# Designing a nanobody against the toxin RelE

The target is the addiction module toxin RelE from Verrucomicrobiota.

Target sequence: MRLTPAPDRHNLCRVRVIKEKFLREAAPAKSKAGKWLLTWIAVVKNADWRSIRDVRATYPSADPVKVASGRMVTIFNVCGNDFRLITAIHYDKQRLYTLRFMTHADYSKNDWKKEL

Starting nanobody, numbered sequentially along the chain: QVKLEESGGGSVQTGGSLRLTCAASGRISSLNIMGWFRQAPGKEREFVSGIFILAGMTGYADSVKGRFTISRDNAKNTVDLQMNSLKPEDTAIYYCAAERPSLYPGSEDEFDYWGQGTQVTVSS

Co-folded model of the target and the binder:
């Protein structure tokens, strides 16, 4: 007699935002950037992103960039051109990590690119 | 490796103020988020406040909003927590924490670097 496995209620191919609770808690709900971030989290959690093409279908300005480690990151424009959100997206595991959230000025210095 | 050290803890009466400082051994500009957590005896560790280091955006637990202020000082390489209007319920060990910039999967619910903690005691 074999035990029947429980139904897999999580067989939805949706992206998981890692450390989501802390992102939401740290985001200032009253600011434009904070509101954007909270909306972005909701969009990502309902996405089935399998490649950069899927990401760009929702966020046309998303920019895949190779960093010093040799890994690919994906950069989102936040509140137009005010900030950059740098992420690592593991399409095969459906997991997204936020790495850096910075002003456009700091982004343009490229220090993050050398550090990641 | 980033090493974090908390200072500024102590004992105060209800309504008092304390300022906690978290000093980092490495550049905080290389981190994503730094934050403060606290743990009272017999309770789980809880989020208090966090800051996106480069964006300057800050967040707070509901229990401390309007009373606590988190800030960073790039020149001193520190993150501070100004705690005003303290209550006995704020009594806890306060921990500084930071998320490292890692491209590898890690613990989904934990920060990468933690300080040793500093005791805050608020008496009636």

All structures and outcomes here are computed predictions, not laboratory measurements.

## The CDR2 and CDR3 surfaces

Is the nanobody candidate with Leu54Phe and Pro105Leu a gain, a loss or neutral for binding? A predicted loss. In the starting design, which remains the parent sequence, Leu54 rests against target Met102, and Pro105 against target His90 and Tyr97. The candidate cannot be placed reliably, so the cause is unclear.

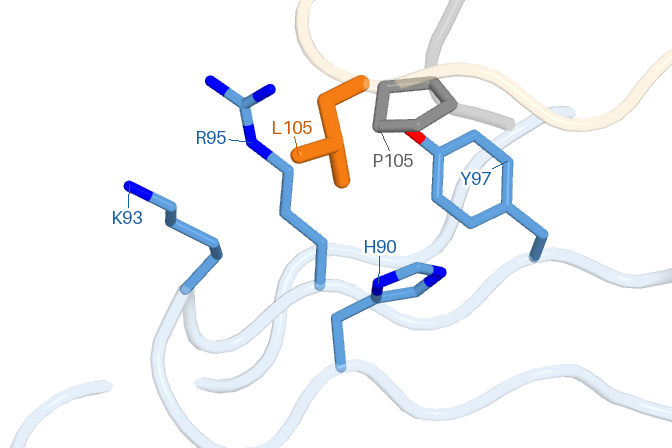
Pro105Leu near target His90 and Tyr97, with the old side chain gray, the new one orange and target residues blue. Only one of the repeated predictions is pictured each time, with dashes for its possible hydrogen bonds; some don't hold up in repeat predictions, and the text doesn't count them.

Would Gly106Ala with Asp112Trp bind better or worse than the parent sequence? Neither; predicted binding is about the same. Position 106 loses a faint contact with target Tyr97. Asp112 only grazes target Lys19, whereas tryptophan lies against both Lys19 and Phe22, and binder Leu103 reaches target Leu116. The added contact brings no net benefit, and neither change is kept.

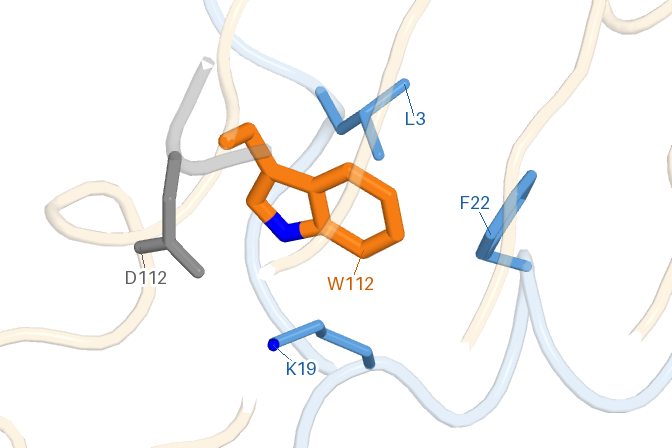
Asp112Trp beside target Lys19 and Phe22.

How does Phe52Asn with Gly106Tyr compare with the parent sequence in affinity? It is predicted to fall far short, with no dependable binding arrangement. Phe52 in CDR2 normally covers target Leu23, Ala26, Leu37 and Phe101. A small, polar asparagine probably suits this hydrophobic patch poorly, though added bulk at 106 may also matter.

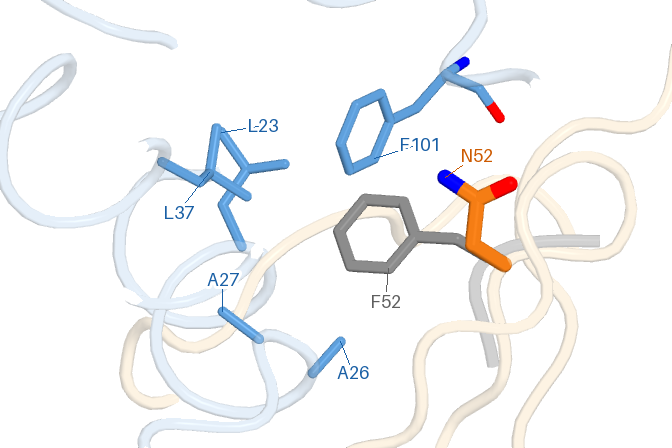
Phe52Asn, overlaid on the parent's pose, among target Leu23, Ala26, Leu37 and Phe101.

## Polar contacts and hydrophobic patches

Do Asn32Ser and Glu108Lys favour or disfavour binding? They strongly disfavour it in the prediction, leaving the pose uncertain. Asn32 in CDR1 hydrogen-bonds to the backbone of target Thr98 and Phe101, which serine may be too short to reach. Glu108 forms a salt bridge with target Arg95, which lysine would tend to repel. Either change could be responsible.

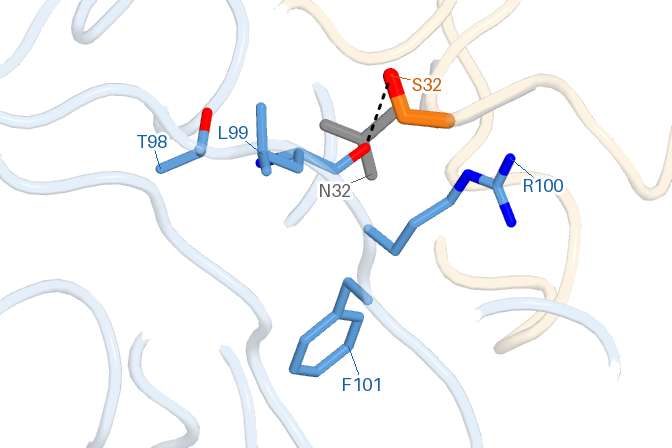
Asn32Ser beside target Thr98, Leu99, Arg100 and Phe101.

Is the candidate with Phe52Asp and Gly59Leu a poorer binder than the parent sequence? Yes, it is predicted to be much poorer, and has no settled pose. Aspartate would bring a charge into the hydrophobic patch under binder Phe52. Gly59 makes a backbone hydrogen bond with target Ala26, a close approach that leucine might obstruct.

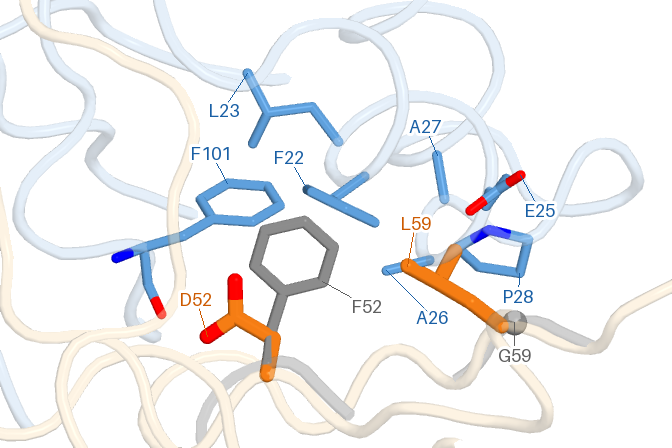
Phe52Asp and Gly59Leu, overlaid on the parent's pose, near target Leu23, Ala26 and Phe101.

Do Ile33Met, Gly59Gln and Ser102Ala amount to a gain, a loss or neither? A large predicted loss, without a trustworthy pose. Ile33 and Ser102 only brush target Leu23 and Leu99, respectively. Another setback involving Gly59 suggests there is little room beside target Ala26, although that position never changes alone.

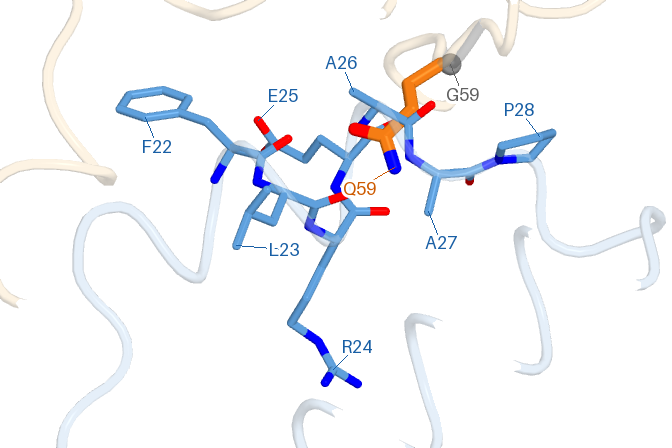
Gly59Gln, overlaid on the parent's pose, near target Glu25, Ala26 and Ala27.

Would Met57Lys with Phe111Glu bind better or worse than the parent sequence? Far worse, by prediction, and its position on the target is unresolved. Met57 lies against target Pro28, Ala33 and Phe101, and Phe111 against target Phe22. Both changes bring charges to nonpolar contacts, where shedding their surrounding water is probably costly.

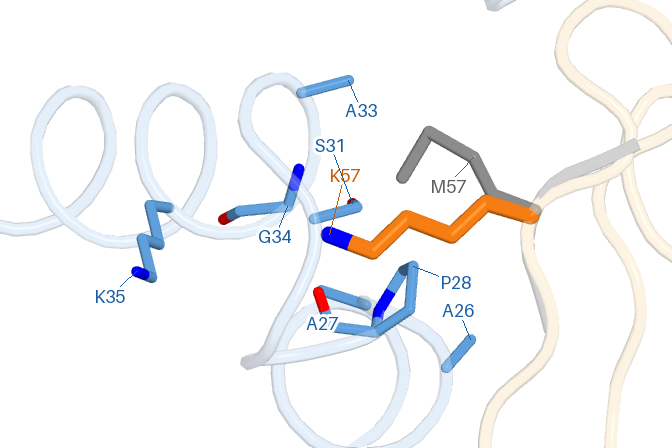
Met57Lys, overlaid on the parent's pose, near target Pro28 and Ala33.

How does the affinity of Ile33Leu with Asp109Glu compare? It is predicted to outperform the parent sequence. Where Ile33 skims target Leu23, leucine settles against Phe22 and Ala26 on the same helix. Position 109 merely trades a faint contact with target Phe22 for one with Lys19, so leucine's different branching seems the likelier explanation. Both changes enter the parent sequence.

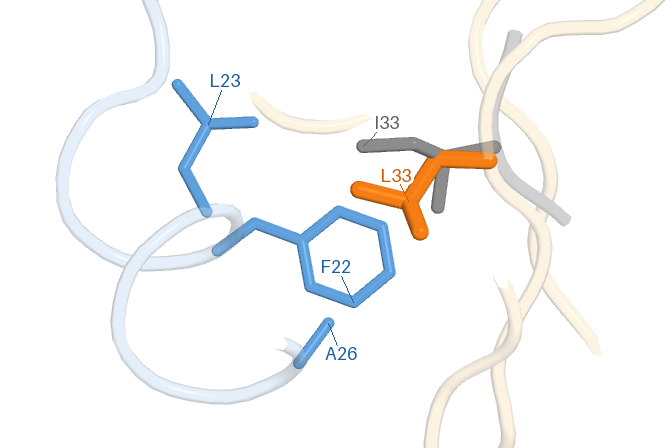
Ile33Leu beside target Phe22, Leu23 and Ala26.

## CDR3 and the target's strands

Do Ser107Asp and Glu110Asn favour or disfavour binding? They are predicted to do neither. Asp107 brushes target Tyr97, where serine has no lasting contact, and binder Ala55 gains contact with target Met102. Position 110 goes from grazing target Lys19 to a backbone hydrogen bond with it, which needs no particular side chain. The parent sequence stands.

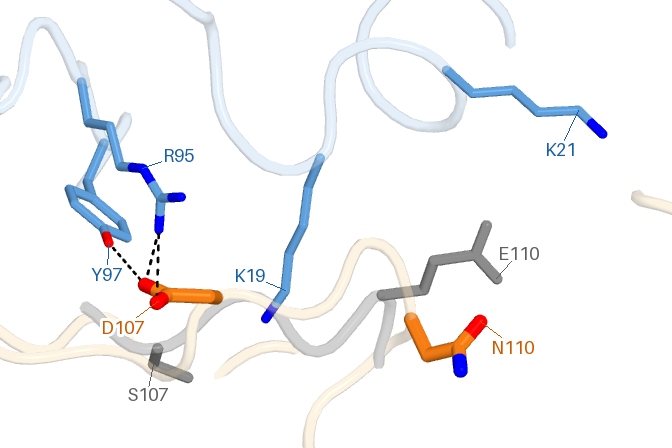
Glu110Asn and Ser107Asp with target Lys19 and Tyr97.

Is the candidate with Leu103Gly and Glu108Asp a poorer binder? No, it is predicted to be far better, and becomes the parent sequence. Position 103 gives up target Leu116 for a backbone hydrogen bond to His90. Asp108 retains glutamate's contact with target Ile18 and salt bridge with Arg95, and adds packing and a hydrogen bond with Tyr97.

Elsewhere, binder Ser102 gains a backbone hydrogen bond to target Arg71 and binder Ala55 meets target Met102, while binder Pro105 loosens from target His90. A flexible glycine and a shorter acid may together let CDR3 sit more snugly.

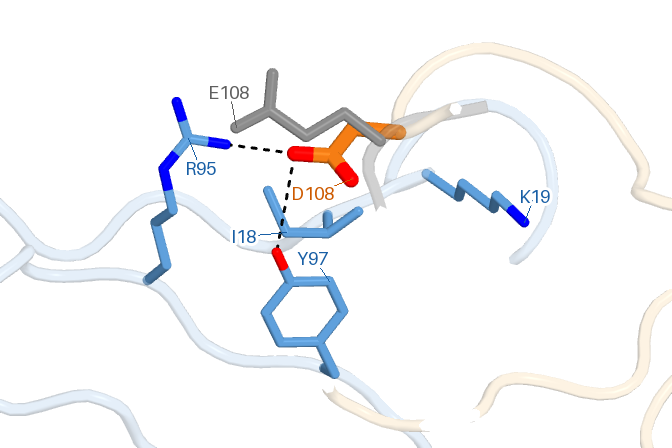
Glu108Asp among target Ile18, Arg95 and Tyr97.

Is Arg27Gly with Gly103Asn a gain, a loss or neutral? A large predicted loss, with no reliable placement. Arg27 has no lasting target contact in the parent sequence, while Gly103 bonds to target His90. The loop may now lack room for a side chain at 103, though glycine at 27 could also loosen CDR1.

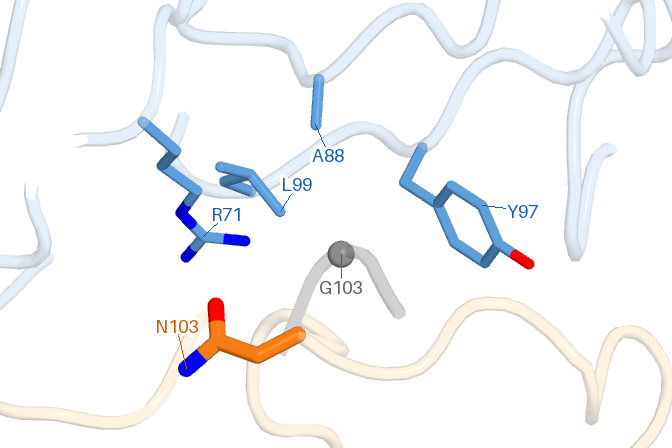
Gly103Asn, overlaid on the parent's pose, near target Arg71, Ala88 and Tyr97.

Would Met57Leu, Tyr104Val and Pro105Asp together bind better or worse than the parent sequence? Better, as modelled, and all three carry forward. Leu57 keeps methionine's partners and adds target Phe83. Val104 only grazes target Arg71, on which tyrosine rests. Asp105 replaces proline's faint contacts with packing against target His90 and salt bridges to Lys93 and Arg95.

These additions apparently outweigh the costs: binder Leu33 parts from target Phe22, and binder Asp108 from target Ile18 and Arg95.

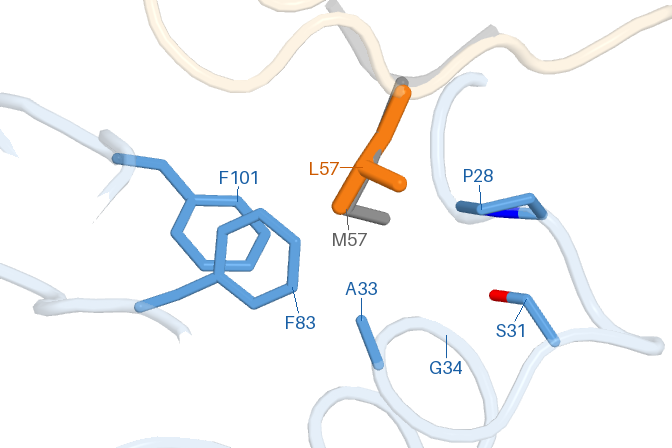
Met57Leu among target Pro28, Ala33, Phe83 and Phe101.

## Around target Phe101 and Met102

How does Leu54Ile with Thr58Tyr compare in affinity? It is predicted to fall far short of the parent sequence, and its pose is uncertain. Leu54 touches target Met102 and shares a backbone hydrogen bond with Thr103, while Thr58 only skims target residues 26 to 28. Isoleucine branches closer to the backbone and might disturb that bond.

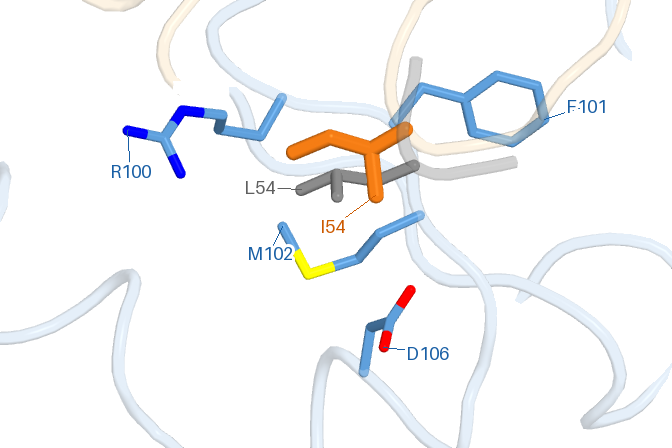
Leu54Ile near target Phe101 and Met102.

Do Ala55Met and Asp105Tyr favour or disfavour binding? They are expected to disfavour it strongly, and no convincing complex emerges. Ala55 nestles against target Phe83, Phe101 and Met102, where methionine may not fit. Tyrosine at 105 also removes the charge that pairs with target Lys93 and Arg95.

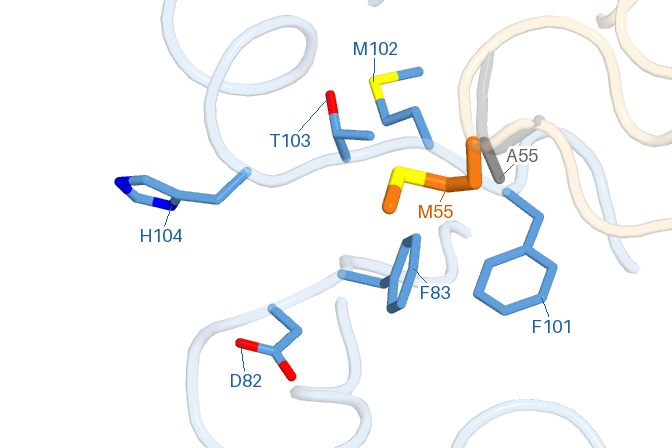
Ala55Met, overlaid on the parent's pose, beside target Phe83, Phe101 and Met102.

Is the candidate with Ser30Glu and Thr58Tyr a poorer binder? No, it is predicted to be equivalent, and is not kept. Both positions touch the target only lightly, before and after. Binder Arg100 gains a salt bridge to target Glu115 but nears the like charge of target Arg100, and binder Leu57 loses target Ala33. Tolerance of Thr58Tyr here points to Leu54Ile as the likelier cause of the earlier loss.

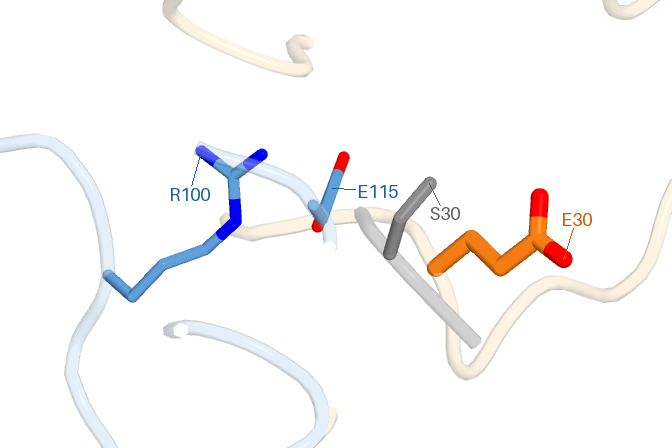
Ser30Glu near target Arg100 and Glu115.

Is Asn32Gln with Gly103Ile a gain, a loss or neutral? A large predicted loss, with the pose unresolved. Asn32 lies against target Leu99 and Arg100 and bonds to the backbone of Phe101, a geometry that longer glutamine may miss. Isoleucine could also crowd the approach of binder position 103 to target His90.

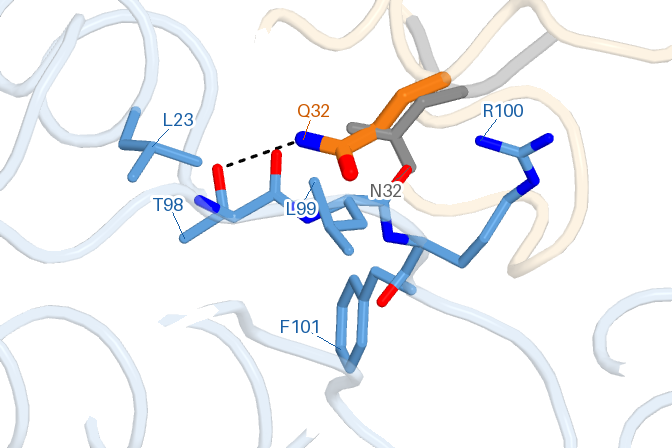
Asn32Gln beside target Leu99, Arg100 and Phe101.

## CDR1 and the base of CDR3

Would Leu33Asn with Phe111Tyr bind better or worse than the parent sequence? Far worse, according to the prediction. Position 33 shifts from target Ala26 to Phe22, and position 111 stays against target Phe22, so the contacts alone do not explain the drop. Adding polar groups beside that aromatic ring is one possible cause.

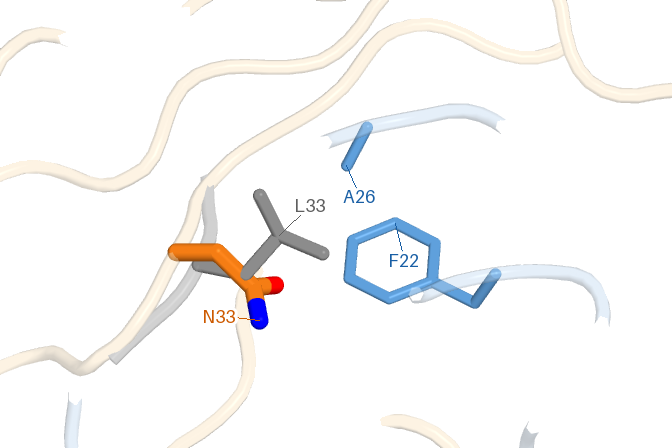
Leu33Asn beside target Phe22 and Ala26.

How does Ala55Leu with Arg100Tyr compare in affinity? Its predicted binding falls far short of the parent sequence, with no dependable pose. Binder Arg100 only grazes target Arg100, whereas Ala55 sits against target Phe83, Phe101 and Met102. As with methionine, crowding at 55 is plausible, but the accompanying change may contribute.

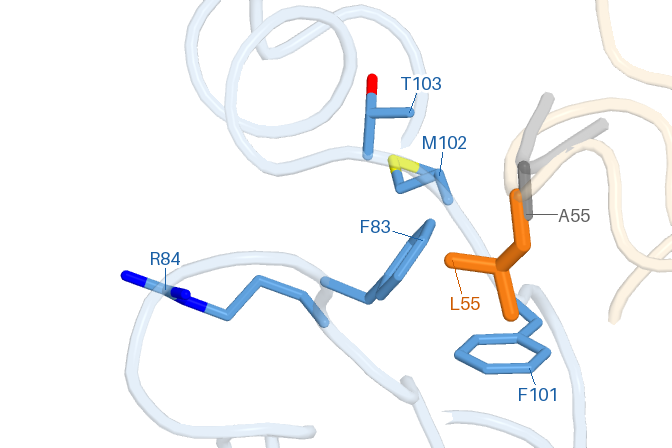
Ala55Leu, overlaid on the parent's pose, near target Phe83, Phe101 and Met102.

Do Leu31Phe and Glu99Asp favour or disfavour binding? They favour it in the prediction, and both are kept. Neither residue at 31 makes lasting contact with the target. Asp99 preserves glutamate's salt bridge to target Lys19 and also lies against that lysine, which gains another salt bridge from binder Asp112. The shorter acid may gather these charges together, though an indirect effect of Phe31 remains possible.

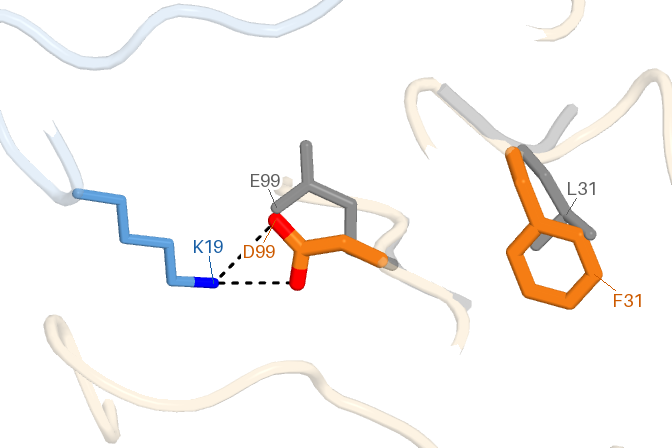
Glu99Asp and Leu31Phe with target Lys19.

## The whole interface

This candidate is the best overall, with a confidently modelled interface and far better predicted binding than the starting design.

Final sequence: QVKLEESGGGSVQTGGSLRLTCAASGRISSFNLMGWFRQAPGKEREFVSGIFILAGLTGYADSVKGRFTISRDNAKNTVDLQMNSLKPEDTAIYYCAADRPSGVDGSDEEFDYWGQGTQVTVSS

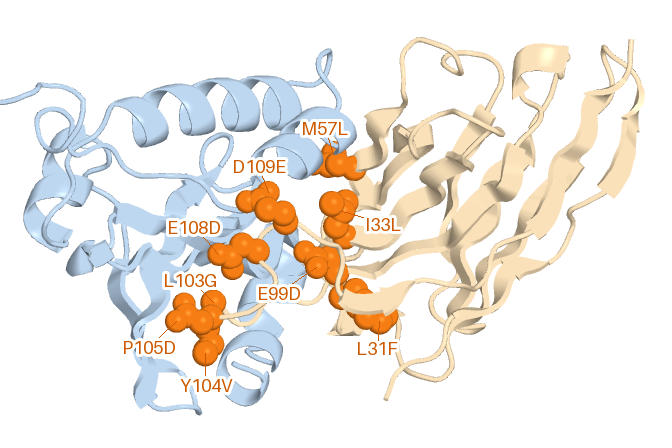
The final complex, with the target pale blue, the binder pale orange and side chains that differ from the start as orange spheres.

What does this target want from a binder? Because the changes come in groups, preferences at single positions are inferences. The predictions favour a hydrophobic centre: binder Leu33, Phe37 and Phe111 around target Phe22, binder Phe52 spanning target Leu23, Ala26 and Phe101, and binder Leu54 and Leu57 against target Met102 and Phe83, respectively.

Where backbone hydrogen bonds bring the chains close, they favour small binder residues, namely Ala55, Gly59 and Gly103, along with Asn32 to reach the backbone of target Phe101. They also favour an acidic CDR3, with Asp99 and Asp112 facing target Lys19, Asp105 facing target Lys93, and Glu109 facing target Arg16.

The predictions argue against polar or charged replacements at binder positions 33, 52, 57 and 111, added bulk at 55, 59 and 103, a different reach at 32, isoleucine at 54, and a positive charge at 108.